# Side-chain changes in a nanobody against an archaeal peptidase

Our target was a peptidase S1 domain-containing protein from Thermococcus chitonophagus, and our binder was a 118-residue nanobody.

Target sequence: MIGKRYSAEQPIGGRVYKVGRTTGETYGSIINKCVTLVVEYRKEEQLKYGYPPVAYFYCQMEANYYAADGDSGAPVFYSYRNVAAELYGIHVGVTKTGSSIYSPIDGIEKDLRITLDITGG

Starting nanobody: QVQLVESGGGLVRPGGSLRLSCAASGSIDSDWEVGWYRQAPGKQRELVARILGERIWLYADSVKGRFTISRDNAKNAVYLQMNSLKPEDTAVYYCNAVNKGDGYENYWGQGTQVTVSS

Computed backbone of the complex, before any changes:
């Protein structure tokens, strides 16, 4: 990683790459920007894992790269001919129709109230 | 084959509310992703809200907290409750239903006009 790009510089139609534990390196294009994901947890999940009844994940990105269970937390990035990369975000999950959702860096930094320092070398 | 027919659009003042309905002629069950999109004159169609699963929803940031998508599987219907409407919400609203089973299926309604103006 030689840097980061915030969601404003991640255009719809732009190429993105993901390196996941389960599916390895895959790629696709960004199809929707900055959407809010809402998840309602079952009572069992709340009791077993301590989850809230409802969770909100703001400003997520949707892309069509291939991913599977076990890829959550994978870096999502732009690649410069396999010699350099800029971090775009973190893979969250896959929809029923096969679209991938990732959390962009600006959403992560806002939620943690920090600025990630990602420098090559 | 599934046909989607939207209703409930109209003219409303800023701050008002509307409830859009989408009736499906064929069976759409919990395996289908359903949603609402909108298109204003001279702009590209954009996501408004989608139901990704039984307990998972997706909303455009511009409508979060104001719009609520829901579905009633017994009635083969999808709804969009729109509150605190703004002039920027003026558009044709389209219902969409998608299933990526063996024979990929993607259906769109013909749209219903929503106009928010003083």

The site had two parts: an exposed, valine-rich strand running from C34 to E40, and a polar turn from T95 to S99. The nanobody's CDR2 lay along the strand, with CDR1 and CDR3 near the turn. Numbering is sequential along each chain, with no antibody scheme.

All the structures and binding changes here were computed by a model, and none was observed experimentally. Each mutant was compared with its parent, the best design up to that point.

## R50P

R50P was predicted to impair binding. This CDR2 arginine had no steady target contact, yet the mutant could not be placed reliably. Proline lacks a backbone NH and may have distorted the strand leading into CDR2.

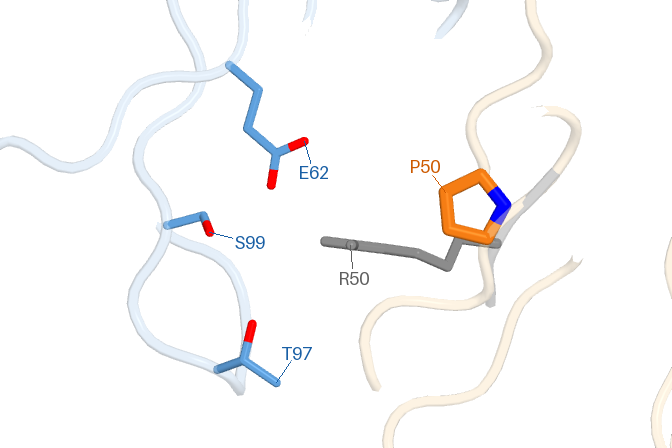
R50P overlaid on the parent's pose, with the old side chain gray, the new one orange and target E62, T97 and S99 blue. The close-ups each come from a single predicted structure, whose polar contacts are dashed; only those that persist from model to model count as bonds in the text.

## L52F and Y59M

This CDR2 pair was predicted to be damaging. L52 had rested against target T95, while Y59 had covered target V38 and made a backbone hydrogen bond to T36. No dependable pose emerged, so crowding by phenylalanine and loss of the tyrosine ring both remained possible causes.

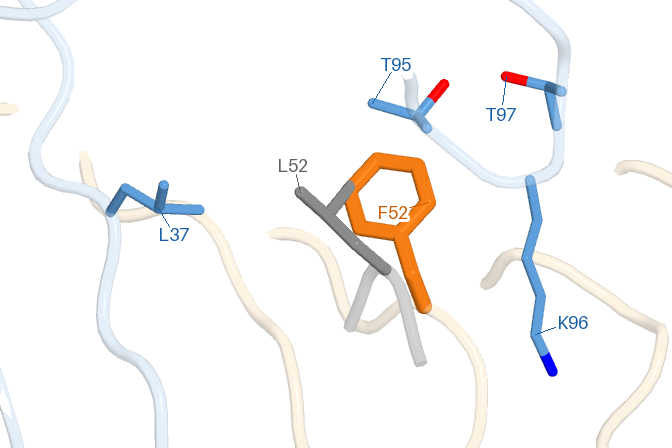
L52F overlaid on the parent's pose, near target L37 and T95.

## R55Y

R55Y was predicted to impair binding. The CDR2 arginine had paired its backbone with target E40 and lain against E40 and R42. Tyrosine removed a like charge beside R42, but the pose became uncertain, suggesting that a positive charge near E40 mattered more.

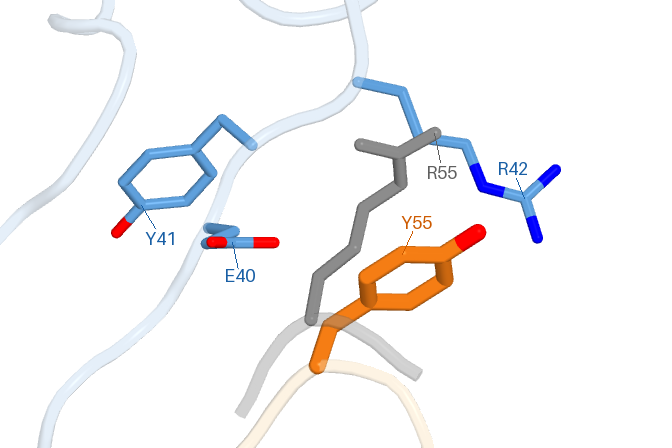
R55Y beside target E40, Y41 and R42.

## E33K and I56D

Together, these changes were predicted to be damaging. E33 in CDR1 had hydrogen-bonded to target T95, K96 and T97, and I56 in CDR2 had touched target V39. The mutant reversed one charge and introduced another, and without a clear pose neither could be singled out.

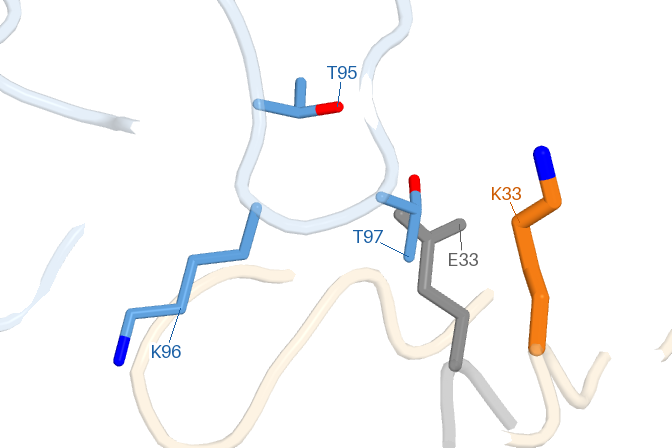
E33K beside target T95, K96 and T97.

## I56M and W57L

Binding was predicted to be impaired by I56M with W57L. Besides I56's contact with target V39, the parent had W57 spanning target V38 and E40, its backbone bonded to V38. The mutant found no convincing placement, perhaps because leucine covers much less surface than tryptophan.

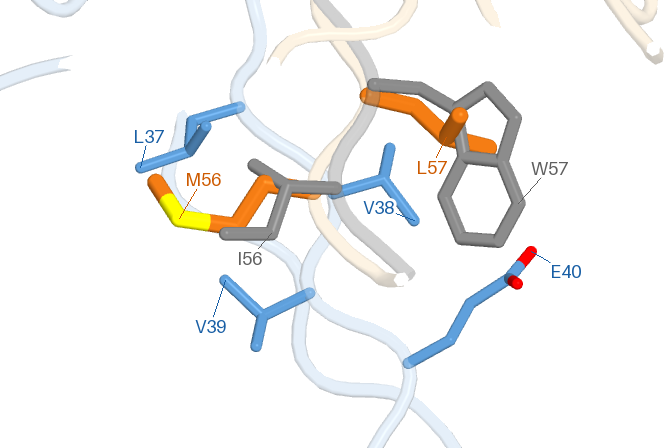
W57L and I56M along target L37 to E40.

## L58M

L58M was predicted to improve binding greatly, and it became the parent. Methionine at this CDR2 position sat on target V35 and L37, just as leucine had, while framework D61 lost contact with target C34. The contacts did not explain the gain, although a flexible, unbranched chain may have fitted this hydrophobic patch more comfortably.

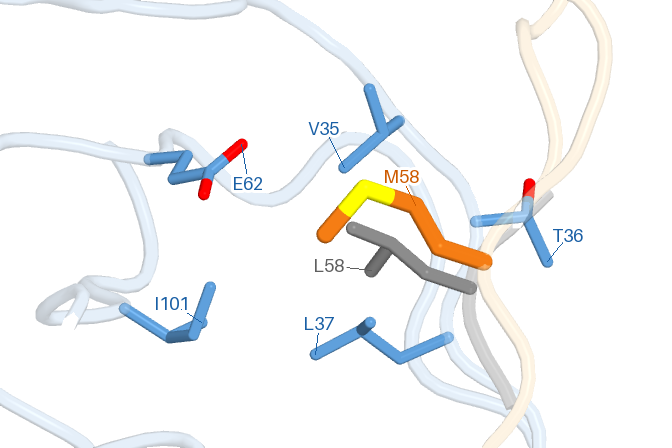
L58M near target V35, L37 and E62.

## I56Q

I56Q was predicted to be tolerated, with essentially no change, and was not kept. Glutamine touched target V39 as isoleucine had, so the position apparently did not require a hydrophobic residue. Meanwhile, binder M58 traded target L37 for E62, and binder D61 regained target C34.

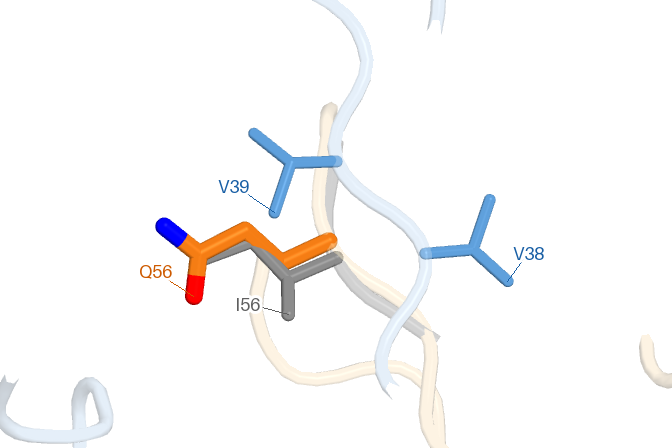
I56Q beside target V38 and V39.

## L52T and W57L

This combination was predicted to be severely damaging. It shrank the side chains lying on target T95 and on V38 and E40, and the pose became unreliable. W57L had now appeared in two unfavorable mutants, though never alone.

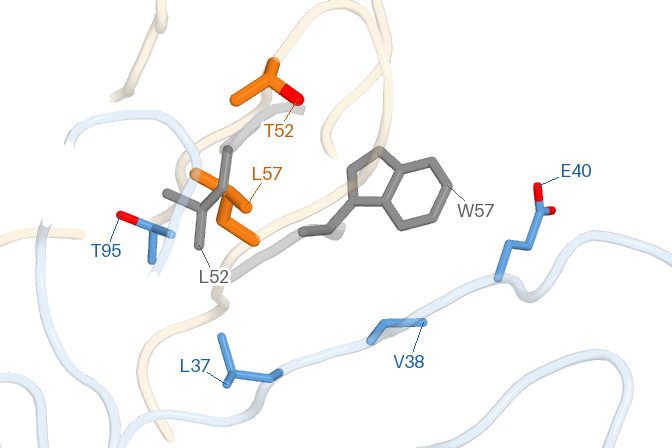
W57L and L52T overlaid on the parent's pose, near target V38, E40 and T95.

## D31R, W57E and Y59F

These changes were predicted to impair binding greatly. In the parent, CDR1's D31 formed a salt bridge with target K96, and W57 and Y59 both covered target V38. With no trustworthy pose, we could only suspect repulsion: the new arginine near target K96, or the new glutamate near target E40.

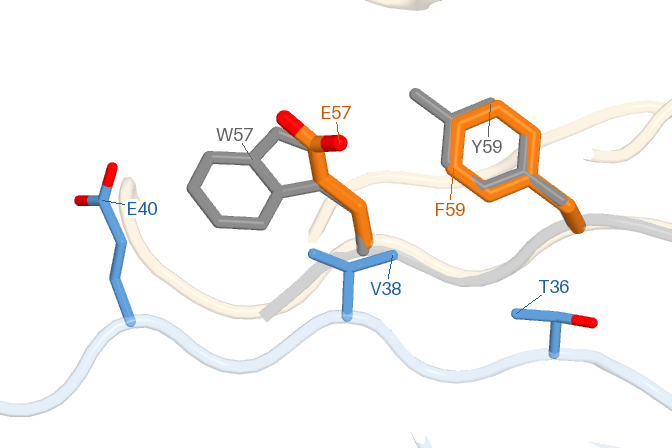
W57E and Y59F overlaid on the parent's pose, along target T36, V38 and E40.

## L52I, M58I and Y59T

This mutant was predicted to be damaging. I52 kept the contact with target T95 and added a backbone bond to K96. I58 still lay on target V35 and L37, and binder I56 now reached L37 too. T59 retained the backbone bond to target T36 but no longer covered V38. That loss, or the replacement of methionine, may have outweighed the additions.

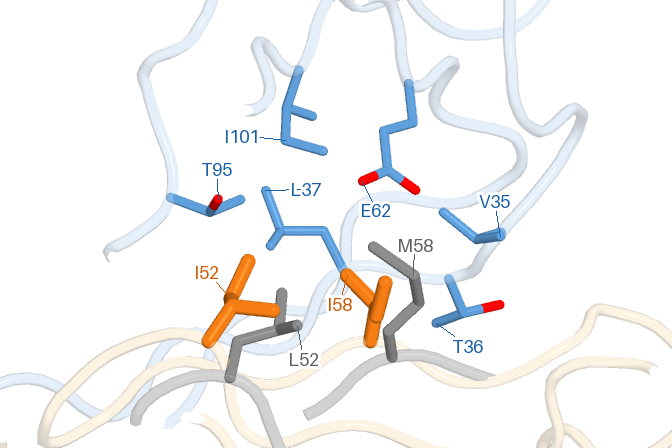
M58I and L52I near target V35, L37 and T95.

## E33T, I56L and W57H

A large impairment of binding was predicted for this trio. E33 had hydrogen-bonded to target T97, I56 had touched V39, and W57 had spanned V38 and E40. The model could not settle on a pose, possibly because threonine had less reach or histidine offered a smaller ring.

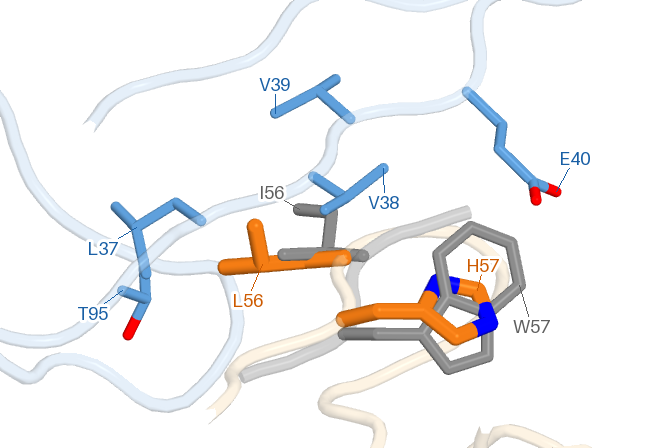
W57H and I56L near target V38, V39 and E40.

## L52K, R55Y and M58F

These CDR2 changes were predicted to be very damaging. They put a charge where leucine had met target T95, removed this parent's salt bridge to target E40, and brought a rigid ring to the V35 and L37 patch. The pose was unresolved, and only R55Y had already been unfavorable by itself.

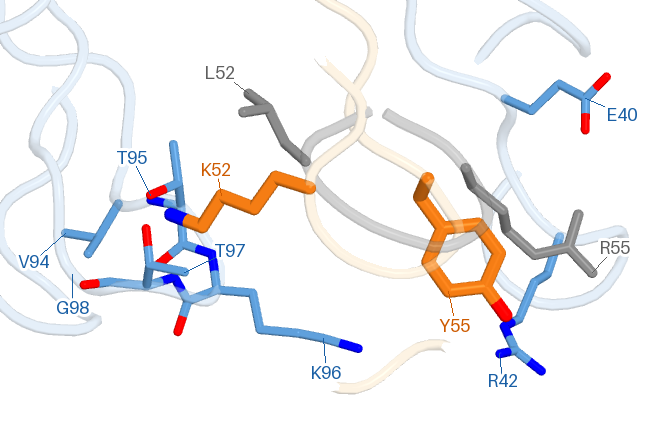
R55Y and L52K overlaid on the parent's pose, near target E40, R42 and T95.

## E33M and Y59V

This pair was predicted to impair binding sharply, and it gave no credible pose. Methionine could hardly replace E33's hydrogen bond to target T97, and valine probably covered target V38 less well than tyrosine.

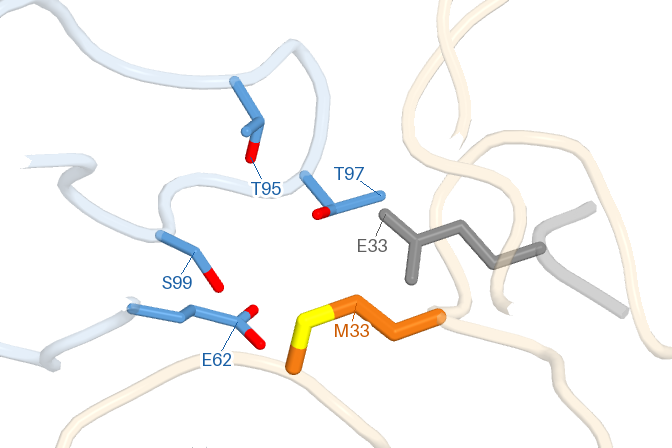
E33M near target T95, T97 and S99.

## E33K and I56E

E33K with I56E was predicted to be advantageous, and both changes passed into the new parent. The pose shifted. K33 lay on target T97 and S99, replacing glutamate's hydrogen bond to T97 with one to S99. E56 left target V39 for T95 and bonded to the backbone of K96. Elsewhere, binder Y37, L47 and R50 gained contacts with target N32, V35 and E62, respectively.

Why had E33K with I56D fared differently? Glutamate's extra carbon may have supplied the reach, but this mutant also carried M58, so the comparison was not clean.

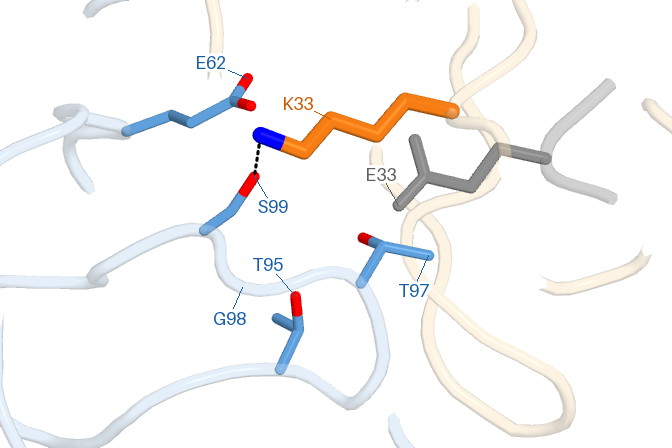
E33K near target E62, T97 and S99.

## L52P and G53K

This CDR2 pair was predicted to be strongly damaging. In the shifted parent, L52 touched target E62, T95 and S99 and used its backbone to bond with T95 and T97, while G53 only grazed K96 and T97. No reliable pose remained. Proline may have disrupted those bonds, or lysine may have crowded the turn.

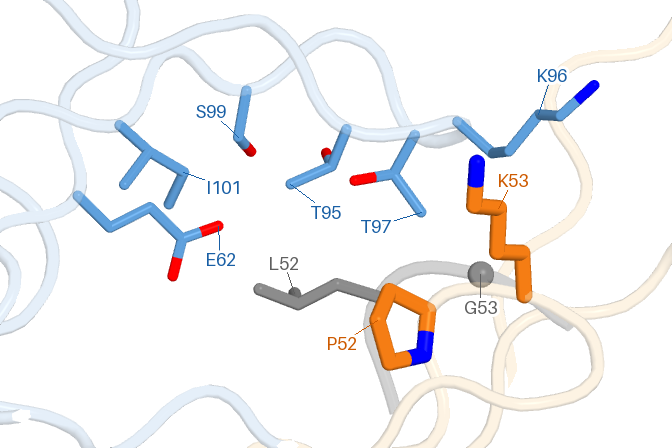
L52P and G53K near target T95, K96, T97 and S99.

## W32Y, L52E and E56Q

These changes were predicted to improve binding, and all three were kept. Y32 in CDR1 only brushed target T97, as tryptophan had. E52 hydrogen-bonded to target T95, T97 and S99 and paired its backbone with K96 and T97; a carboxylate plausibly suited this cluster of hydroxyls. Q56 kept glutamate's contacts and added target V39, K96 packing and a bond to the backbone of I118.

Binder E54 gained a salt bridge with target R42, and D61 touched target C34, while the contacts just gained by binder Y37, L47 and R50 loosened or changed. No single change could be credited.

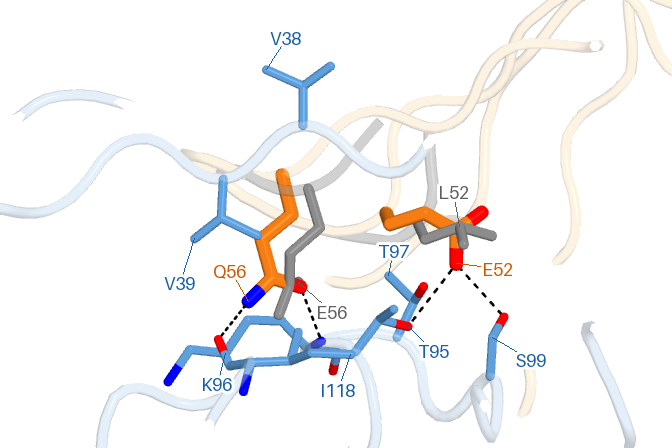
L52E and E56Q among target V39, T95, T97, S99 and I118.

## The resulting nanobody and its target

That mutant was the best overall, carrying W32Y, E33K, L52E, I56Q and L58M. It had a confidently modelled interface and was predicted to bind far better than the starting nanobody.

Final sequence: QVQLVESGGGLVRPGGSLRLSCAASGSIDSDYKVGWYRQAPGKQRELVARIEGERQWMYADSVKGRFTISRDNAKNAVYLQMNSLKPEDTAVYYCNAVNKGDGYENYWGQGTQVTVSS

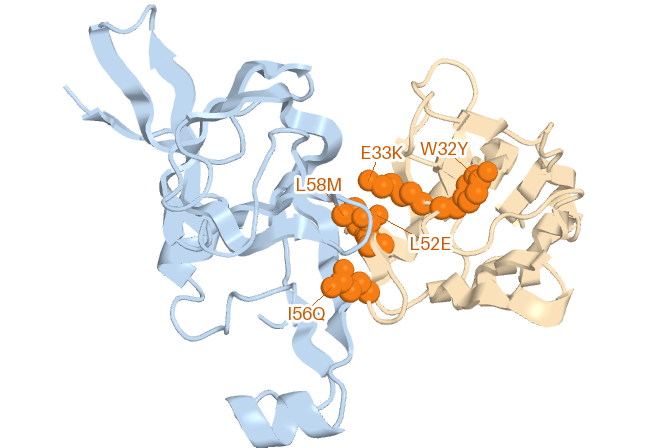
The final complex, with the target pale blue, the nanobody pale orange and the changed side chains as orange spheres.

Along the target's strand, the predictions favored a CDR2 whose backbone paired with T36, V38 and E40. They favored arginine at binder position 55 for target E40, large aromatics at 57 and 59 over target V38, and methionine at 58 on target V35. That methionine was the only improvement isolated as a single change.

At the turn, they favored polar side chains with reach: binder K33, E52 and Q56, hydrogen-bonding to the target's hydroxyls and backbone. Salt bridges from binder R50 to target E62 and from binder E54 to target R42 flanked them in the final model.

The predictions argued against proline at binder position 50 and tyrosine at 55. With less certainty, since these changes always came in company, they also argued against proline at 52 and against replacing W57 or Y59.